A lone tyrosine sits among valines and a leucine on a mostly helical surface of the target, an RNase H type-1 domain-containing protein from Carnobacteriaceae. Charged side chains border this greasy patch, and the binder modelled against it is a nanobody. All structures and effects on binding here are computed, not measured, and may be mistaken.

Target sequence: MIKIYTDASTKNNPGPSGVGIVVSAENRYEQLSIPLDKEMSNHEAEFEAVIKGLDYLIDHQLTDETLMMYMDSKLVASAIKKNYVKKDMFQVYLVLIKEKLRHFPLFFVQWIPQSQNKGADQLARQALQKLLLKN

Starting nanobody: QVQLVESGGALVQPGGSLRLSCAASGRISSIVLIRWYRQAPGKEREWVAYITSPSGSTLYEDSVKGRFTISRDDARNTVYLQMNSLKPEDTAVYYCAAGTLGDSGAQIYWGQGTQVTVSS

Backbone model:
């Protein structure tokens, strides 16, 4: 079983954004802090965090196990669980996420309160801070 | 930078068939999905069907299920909408749209539209 925790942090809305990802399994712990190159809305950044997490797992051949996805965005968690989102722009992100999830034999999505996602949140804030200092 | 060109719209009788084409060019590797939309006079644009890349998964709006089929020809970079058992209610301008995701985030590119008229 592989667990991923994803979060994003955005200054202004839209604006610069950073992504935080925690990958946890029996013999693996990875912490990713990824500055995004483009300005986007906070909701777009939340979708991007999931995409970056899935890309990491696929790129590292970590696709043979059940995937548990945790996030504190109700919009993103609901979109993946229901395979539906109202806005056409968010549908682009959702379809890409669903295509990437085809690499996994089984996956689950769980919304969690922000107090239970502090590791991913801190990594996202660190990524955003790197962007803001660089500019 | 994706360009889309629709073709195949025509006047047909109720019960007839048409095949619409959506030819894609430009940065087509960034395309995540192609969607068909339609807009009848005085109505809002509504989605009809889509097909995903690379898996080719399809989804249809309820009113067209069983009558319309979306497909693609990767060699020609073209998506088709086969429309059978056409009804007057299917009269609309049909648009294809490409959803892309790349370094610039998500974007949607639209074709110019092609007119379908179902009338006796």

Numbering is sequential along each chain, with no antibody scheme. The tyrosine is target Y93, and its neighbours are V92, V95 and L96. The nanobody covers them with V32 and L33 from CDR1 and L101 and A106 from CDR3. At one end, binder R35, Y37 and I108 meet target D88; at the other, T52, S55 and S57 of CDR2 meet target E99 and R102. Each mutant is made from, and compared with, the working design, meaning the best so far.

## Positions 55 and 106

S55Y/A106M has lower predicted affinity than the start. Binder S55 hydrogen-bonds to target E99 and rests against R102, while A106 lies on V92 and Y93, its backbone hydrogen-bonded to Y93. The mutant cannot be placed reliably. Either larger side chain might crowd its site, but their effects cannot be separated.

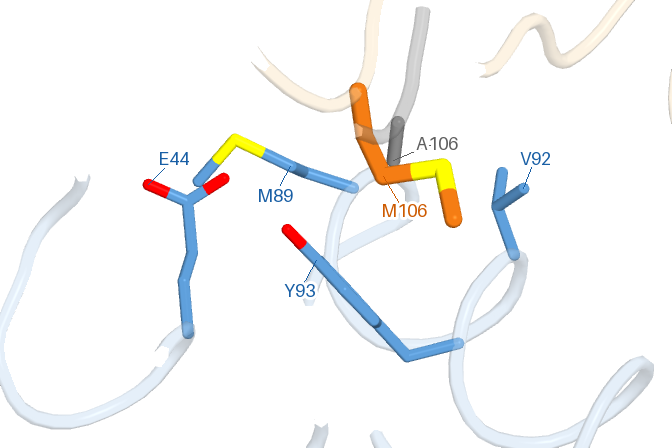
A106M is shown by target E44, M89, V92 and Y93, with the old side chain gray, the new one orange and target residues blue. In every panel, a dashed line is a polar contact in that particular model; the text counts only contacts that most of the models share.

## Positions 33 and 104

L33S/S104Q is expected to hurt. Binder L33 covers target V92 and V95, whereas S104 only grazes K38. No dependable binding geometry emerges for the mutant. Losing hydrophobic cover over the valines seems the likelier cause, though S104Q may contribute.

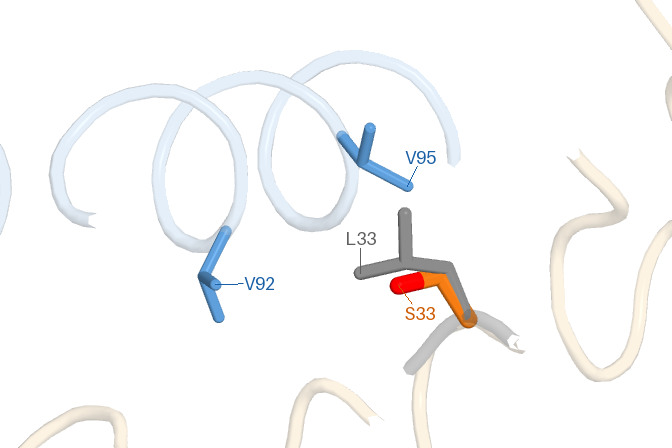
L33S, overlaid on the earlier design's pose, is shown with target V92 and V95.

## Position 55

S55D is a poorer predicted binder. The serine's hydroxyl can donate a hydrogen bond to target E99, which a charged aspartate cannot. The new contacts are uncertain, but I suspect repulsion from E99 outweighs any attraction to nearby R102.

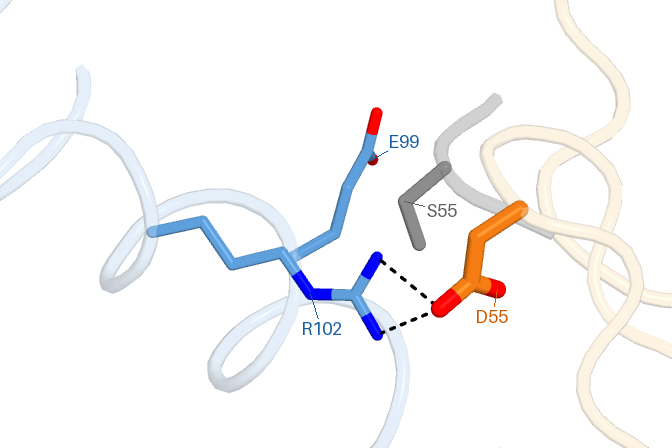
S55D is shown beside target E99 and R102.

## Position 32

V32Y is expected to reduce affinity. The compact binder valine sits against target V95 and L96, and with tyrosine the model finds no convincing fit. A long aromatic side chain with a polar tip may be the wrong shape for this spot.

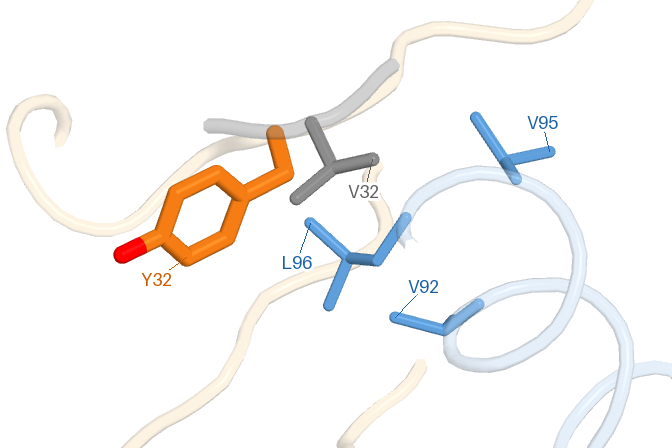
V32Y is shown with target V92, V95 and L96.

## Branched residues at 32 and 33

Predicted affinity is lower with V32T/L33I. The original pair spans target V92, V95 and L96, and the replacements have no trustworthy placement. Both mutations look conservative, but threonine brings a hydroxyl to a greasy contact and isoleucine moves the branch toward the backbone. Either could spoil the fit.

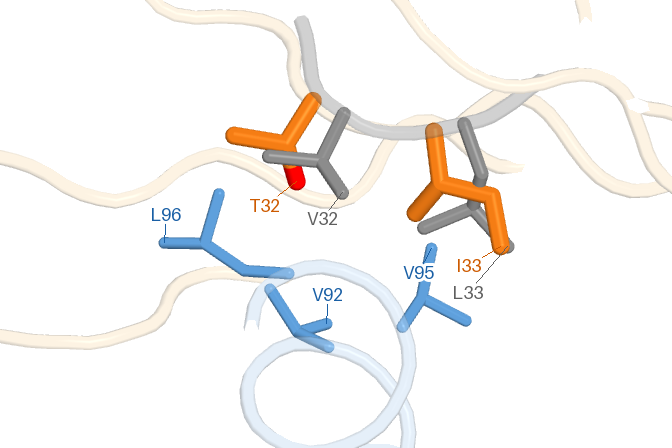
V32T/L33I is shown against target V92, V95 and L96.

## Aromatic residues at 32 and 33

V32F/L33W is expected to be a weaker binder, so the starting sequence remains the working design. The aliphatic contacts with target V92, V95 and L96 give way to an uncertain arrangement. Extra hydrophobic bulk is apparently not enough, although this pair cannot tell us whether one ring or both are responsible.

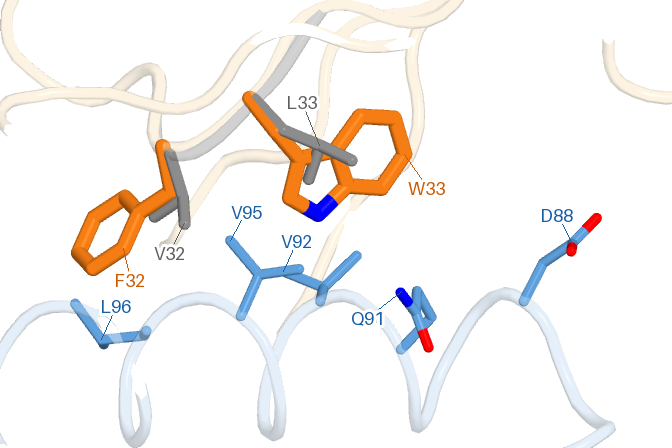
V32F/L33W, overlaid on the earlier design's pose, is shown with target D88, Q91, V92, V95 and L96.

## Valine at 52

T52V is expected to enhance affinity and becomes the working design. Threonine touches target V95 and hydrogen-bonds to E99; valine, nearly the same shape, lies against both without that bond. Binder S57 picks up a hydrogen bond to E99, while V32 loses contact with V95. Plausibly a methyl suits the edge of the hydrophobic patch better than a hydroxyl, provided another residue satisfies the glutamate.

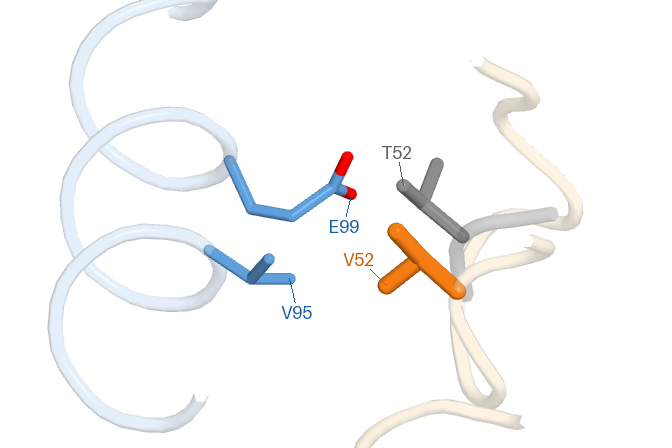
T52V is shown with target V95 and E99.

## Positions 57 and 108

S57Y/I108L is a much poorer predicted binder. In the working design, S57 hydrogen-bonds to target E99 and R102, and I108 leans on D88. The mutations disturb opposite ends of the interface and leave no reliable model of the complex, so neither can be singled out.

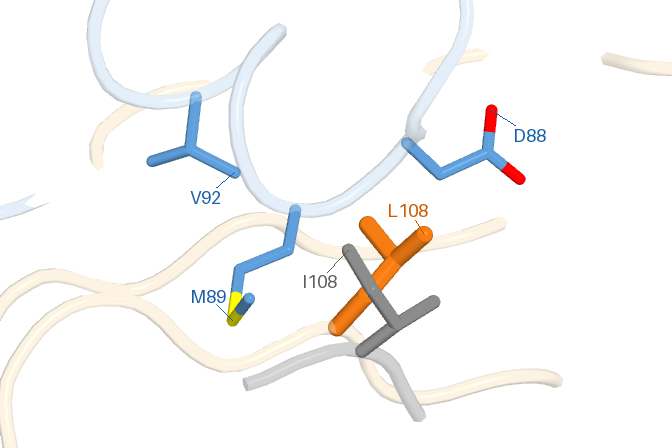
I108L is shown near target D88, M89 and V92.

## Isoleucine at 52

V52I is expected to hurt, and valine stays. Isoleucine still contacts target V95 and E99, but binder S57 loses its hydrogen bond to E99 and L33 shifts from V92 to V95. The extra carbon seems enough to nudge neighbouring contacts out of register.

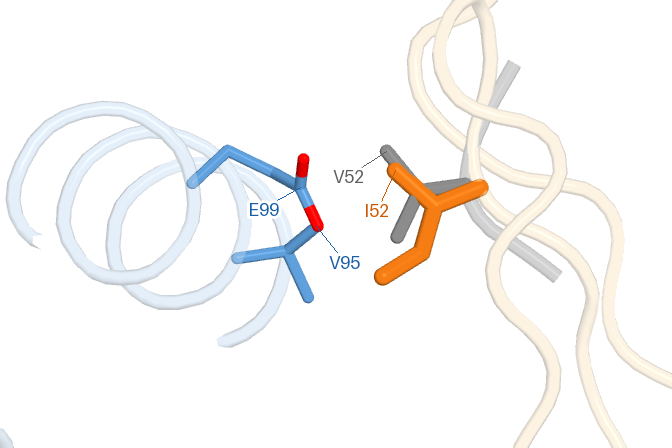
V52I is shown beside target V95 and E99.

## Positions 33 and 54

With L33Y/P54S, predicted affinity is higher, and both mutations are carried forward. Binder L33 at this stage touches only target V92, whereas tyrosine reaches across Q91, V92 and V95. P54 has no lasting contact, and serine just brushes E99.

Elsewhere, binder V32 regains target V95 and A106 meets M89, while R35 and Y37 lose their bonds to D88 and Y50 leaves V95. The ring's broader coverage is an attractive explanation, but removing proline may also relax CDR2, and neither mutation is tested alone.

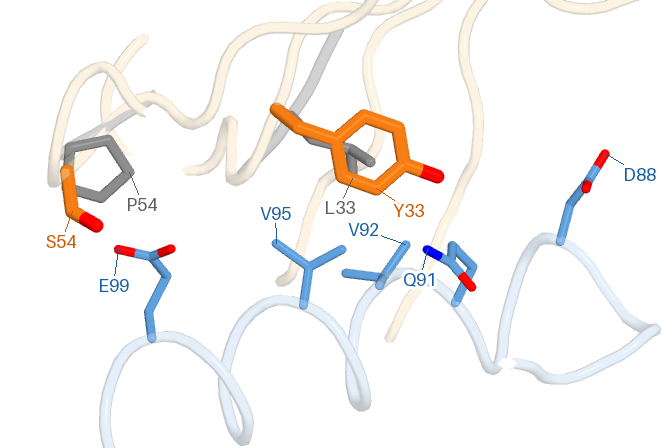
L33Y/P54S is shown with target D88, Q91, V92, V95 and E99.

## Position 103

D103S leaves predicted affinity about the same and is not kept. Aspartate and serine both merely skim target K38, so the opposite charges probably contribute little. A backbone hydrogen bond from binder A106 to target E44 disappears without evident cost.

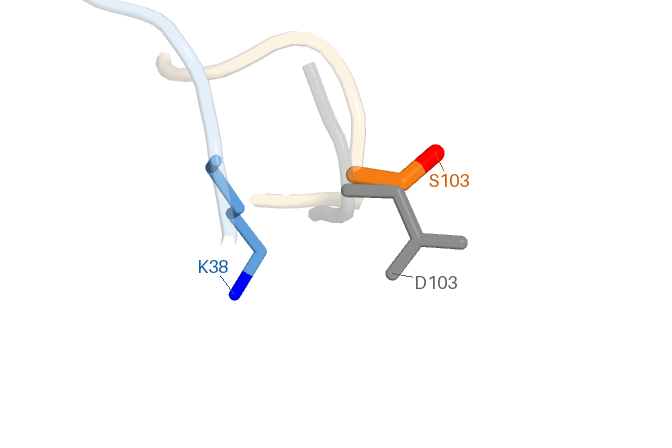
D103S is shown near target K38.

## Tyrosine at 52

V52Y is expected to reduce affinity sharply. Valine contacts target V95 and E99, but tyrosine keeps only E99. Binder V32 also loses V95 and Y33 loses Q91, though I108 gains V92. Taken with isoleucine, this suggests that position 52 has little room beyond a valine.

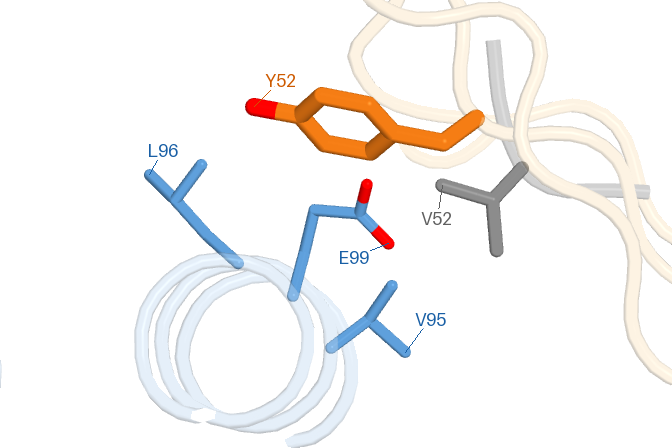
V52Y is shown with target V95, L96 and E99.

## Positions 55 and 100

S55N/T100I is expected to be a far weaker binder. The hydrogen bond from binder S55 to target E99 goes, leaving asparagine in glancing contact with E99 and R102. Position 100 hardly reaches V92 with either side chain. Binder Y37 recovers its bond to D88, and A106 loses M89. The missing serine bond fits the earlier results at 55, but T100I could share the blame.

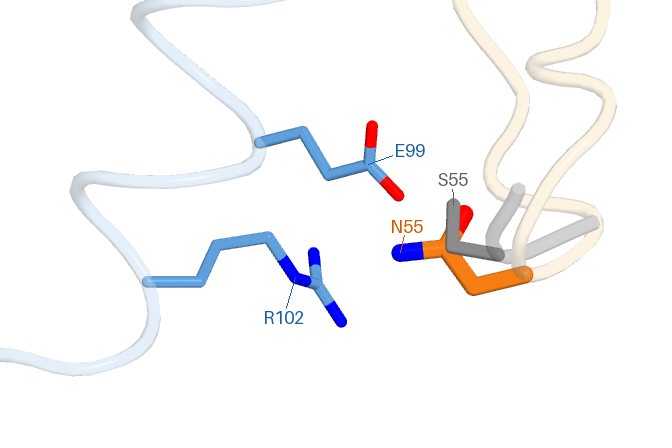
S55N is shown beside target E99 and R102.

## Positions 35 and 54

R35S/S54G makes no appreciable difference to predicted affinity, so the working design stands. Binder R35 is at this point only near target Q91, and S54 only near E99; their replacements make no persistent contact. Other changes may cancel: binder Y50 gains V95 and S57 bonds to E99, while V32 and V52 leave V95 and A106 loses its backbone bond to E44.

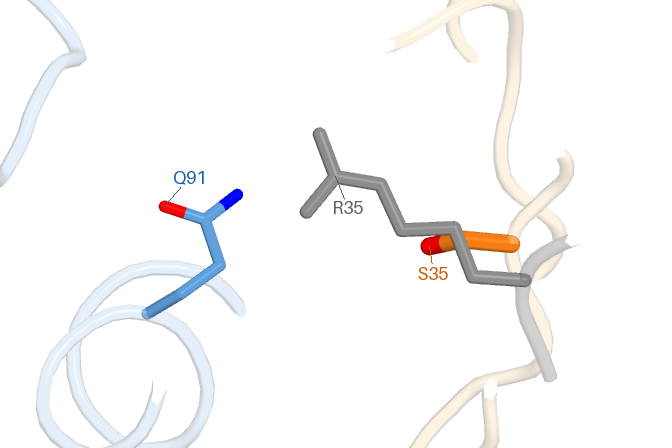
R35S is shown with target Q91.

## Positions 57 and 101

S57D/L101F is a better predicted binder and becomes the working design. Where binder L101 touches only target Y93, phenylalanine reaches E48, I51, Y93 and L96. At 57, a hydrogen bond to target R102 becomes a salt bridge, although the aspartate also lies close to the like charge of E99.

Binder R35 and Y37 recover their salt bridge and hydrogen bond to D88, and S54 now bonds to E99, while A106 loses E44 and M89. Fuller packing and the new charge pair could both help, and the credit cannot be divided.

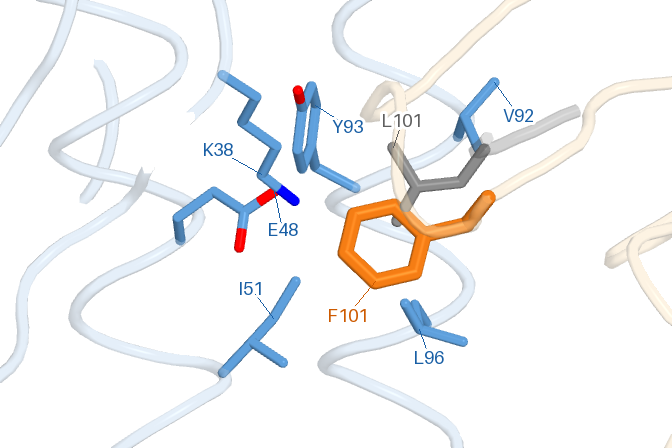
L101F is shown among target K38, E48, I51, V92, Y93 and L96.

## Positions 55 and 104

Predicted affinity is far lower for S55D/S104G. Binder S55 hydrogen-bonds to target E99, S104 only grazes K38, and the mutant has no well-defined placement. Aspartate at 55 is already unfavourable alone, and here it would add negative charge near both target E99 and binder D57. Glycine may also loosen CDR3.

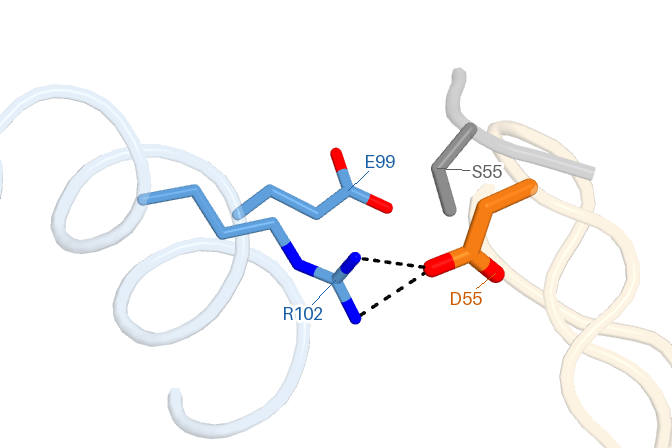
S55D is shown with target E99 and R102.

## What the target wants

The best design is L33Y/T52V/P54S/S57D/L101F, a far better predicted binder than the start, with a confidently modelled interface.

Final sequence: QVQLVESGGALVQPGGSLRLSCAASGRISSIVYIRWYRQAPGKEREWVAYIVSSSGDTLYEDSVKGRFTISRDDARNTVYLQMNSLKPEDTAVYYCAAGTFGDSGAQIYWGQGTQVTVSS

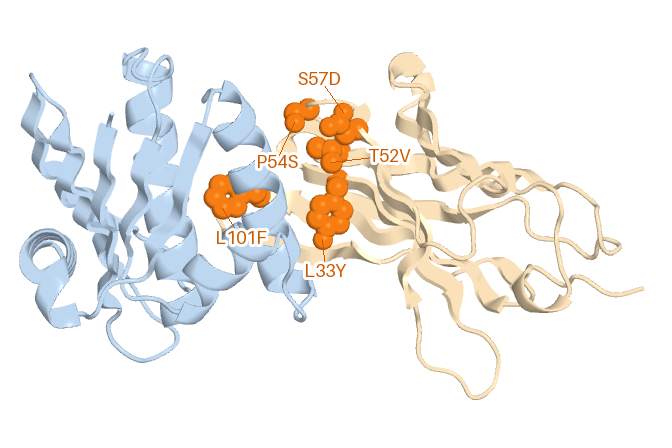
The whole final complex is shown with the target pale blue, the binder pale orange and side chains that differ from the start as orange spheres.

The predictions favor a hydrophobic centre with carefully matched sizes. Binder positions 32 and 52 suit valine against target V95, and A106 lies close over V92 and Y93. Aromatic rings fit at 33, across Q91, V92 and V95, and at 101, reaching from Y93 and L96 to E48 and I51, though each arrives with a partner mutation.

Around that centre, they favor complementary polar groups. Binder R35 and framework Y37 bond to target D88 with I108 alongside, although these bonds come and go between designs. At the other end, serines at 54 and 55 hydrogen-bond to E99, and aspartate at 57 pairs with R102.

The changes to avoid are anything larger than valine at 52, bulk or polarity at 32, and probably a small polar residue at 33. Every mutant that replaces S55 has lower predicted affinity, so an acid in CDR2 appears better placed at 57, where it can reach the arginine, than at 55, facing the glutamate.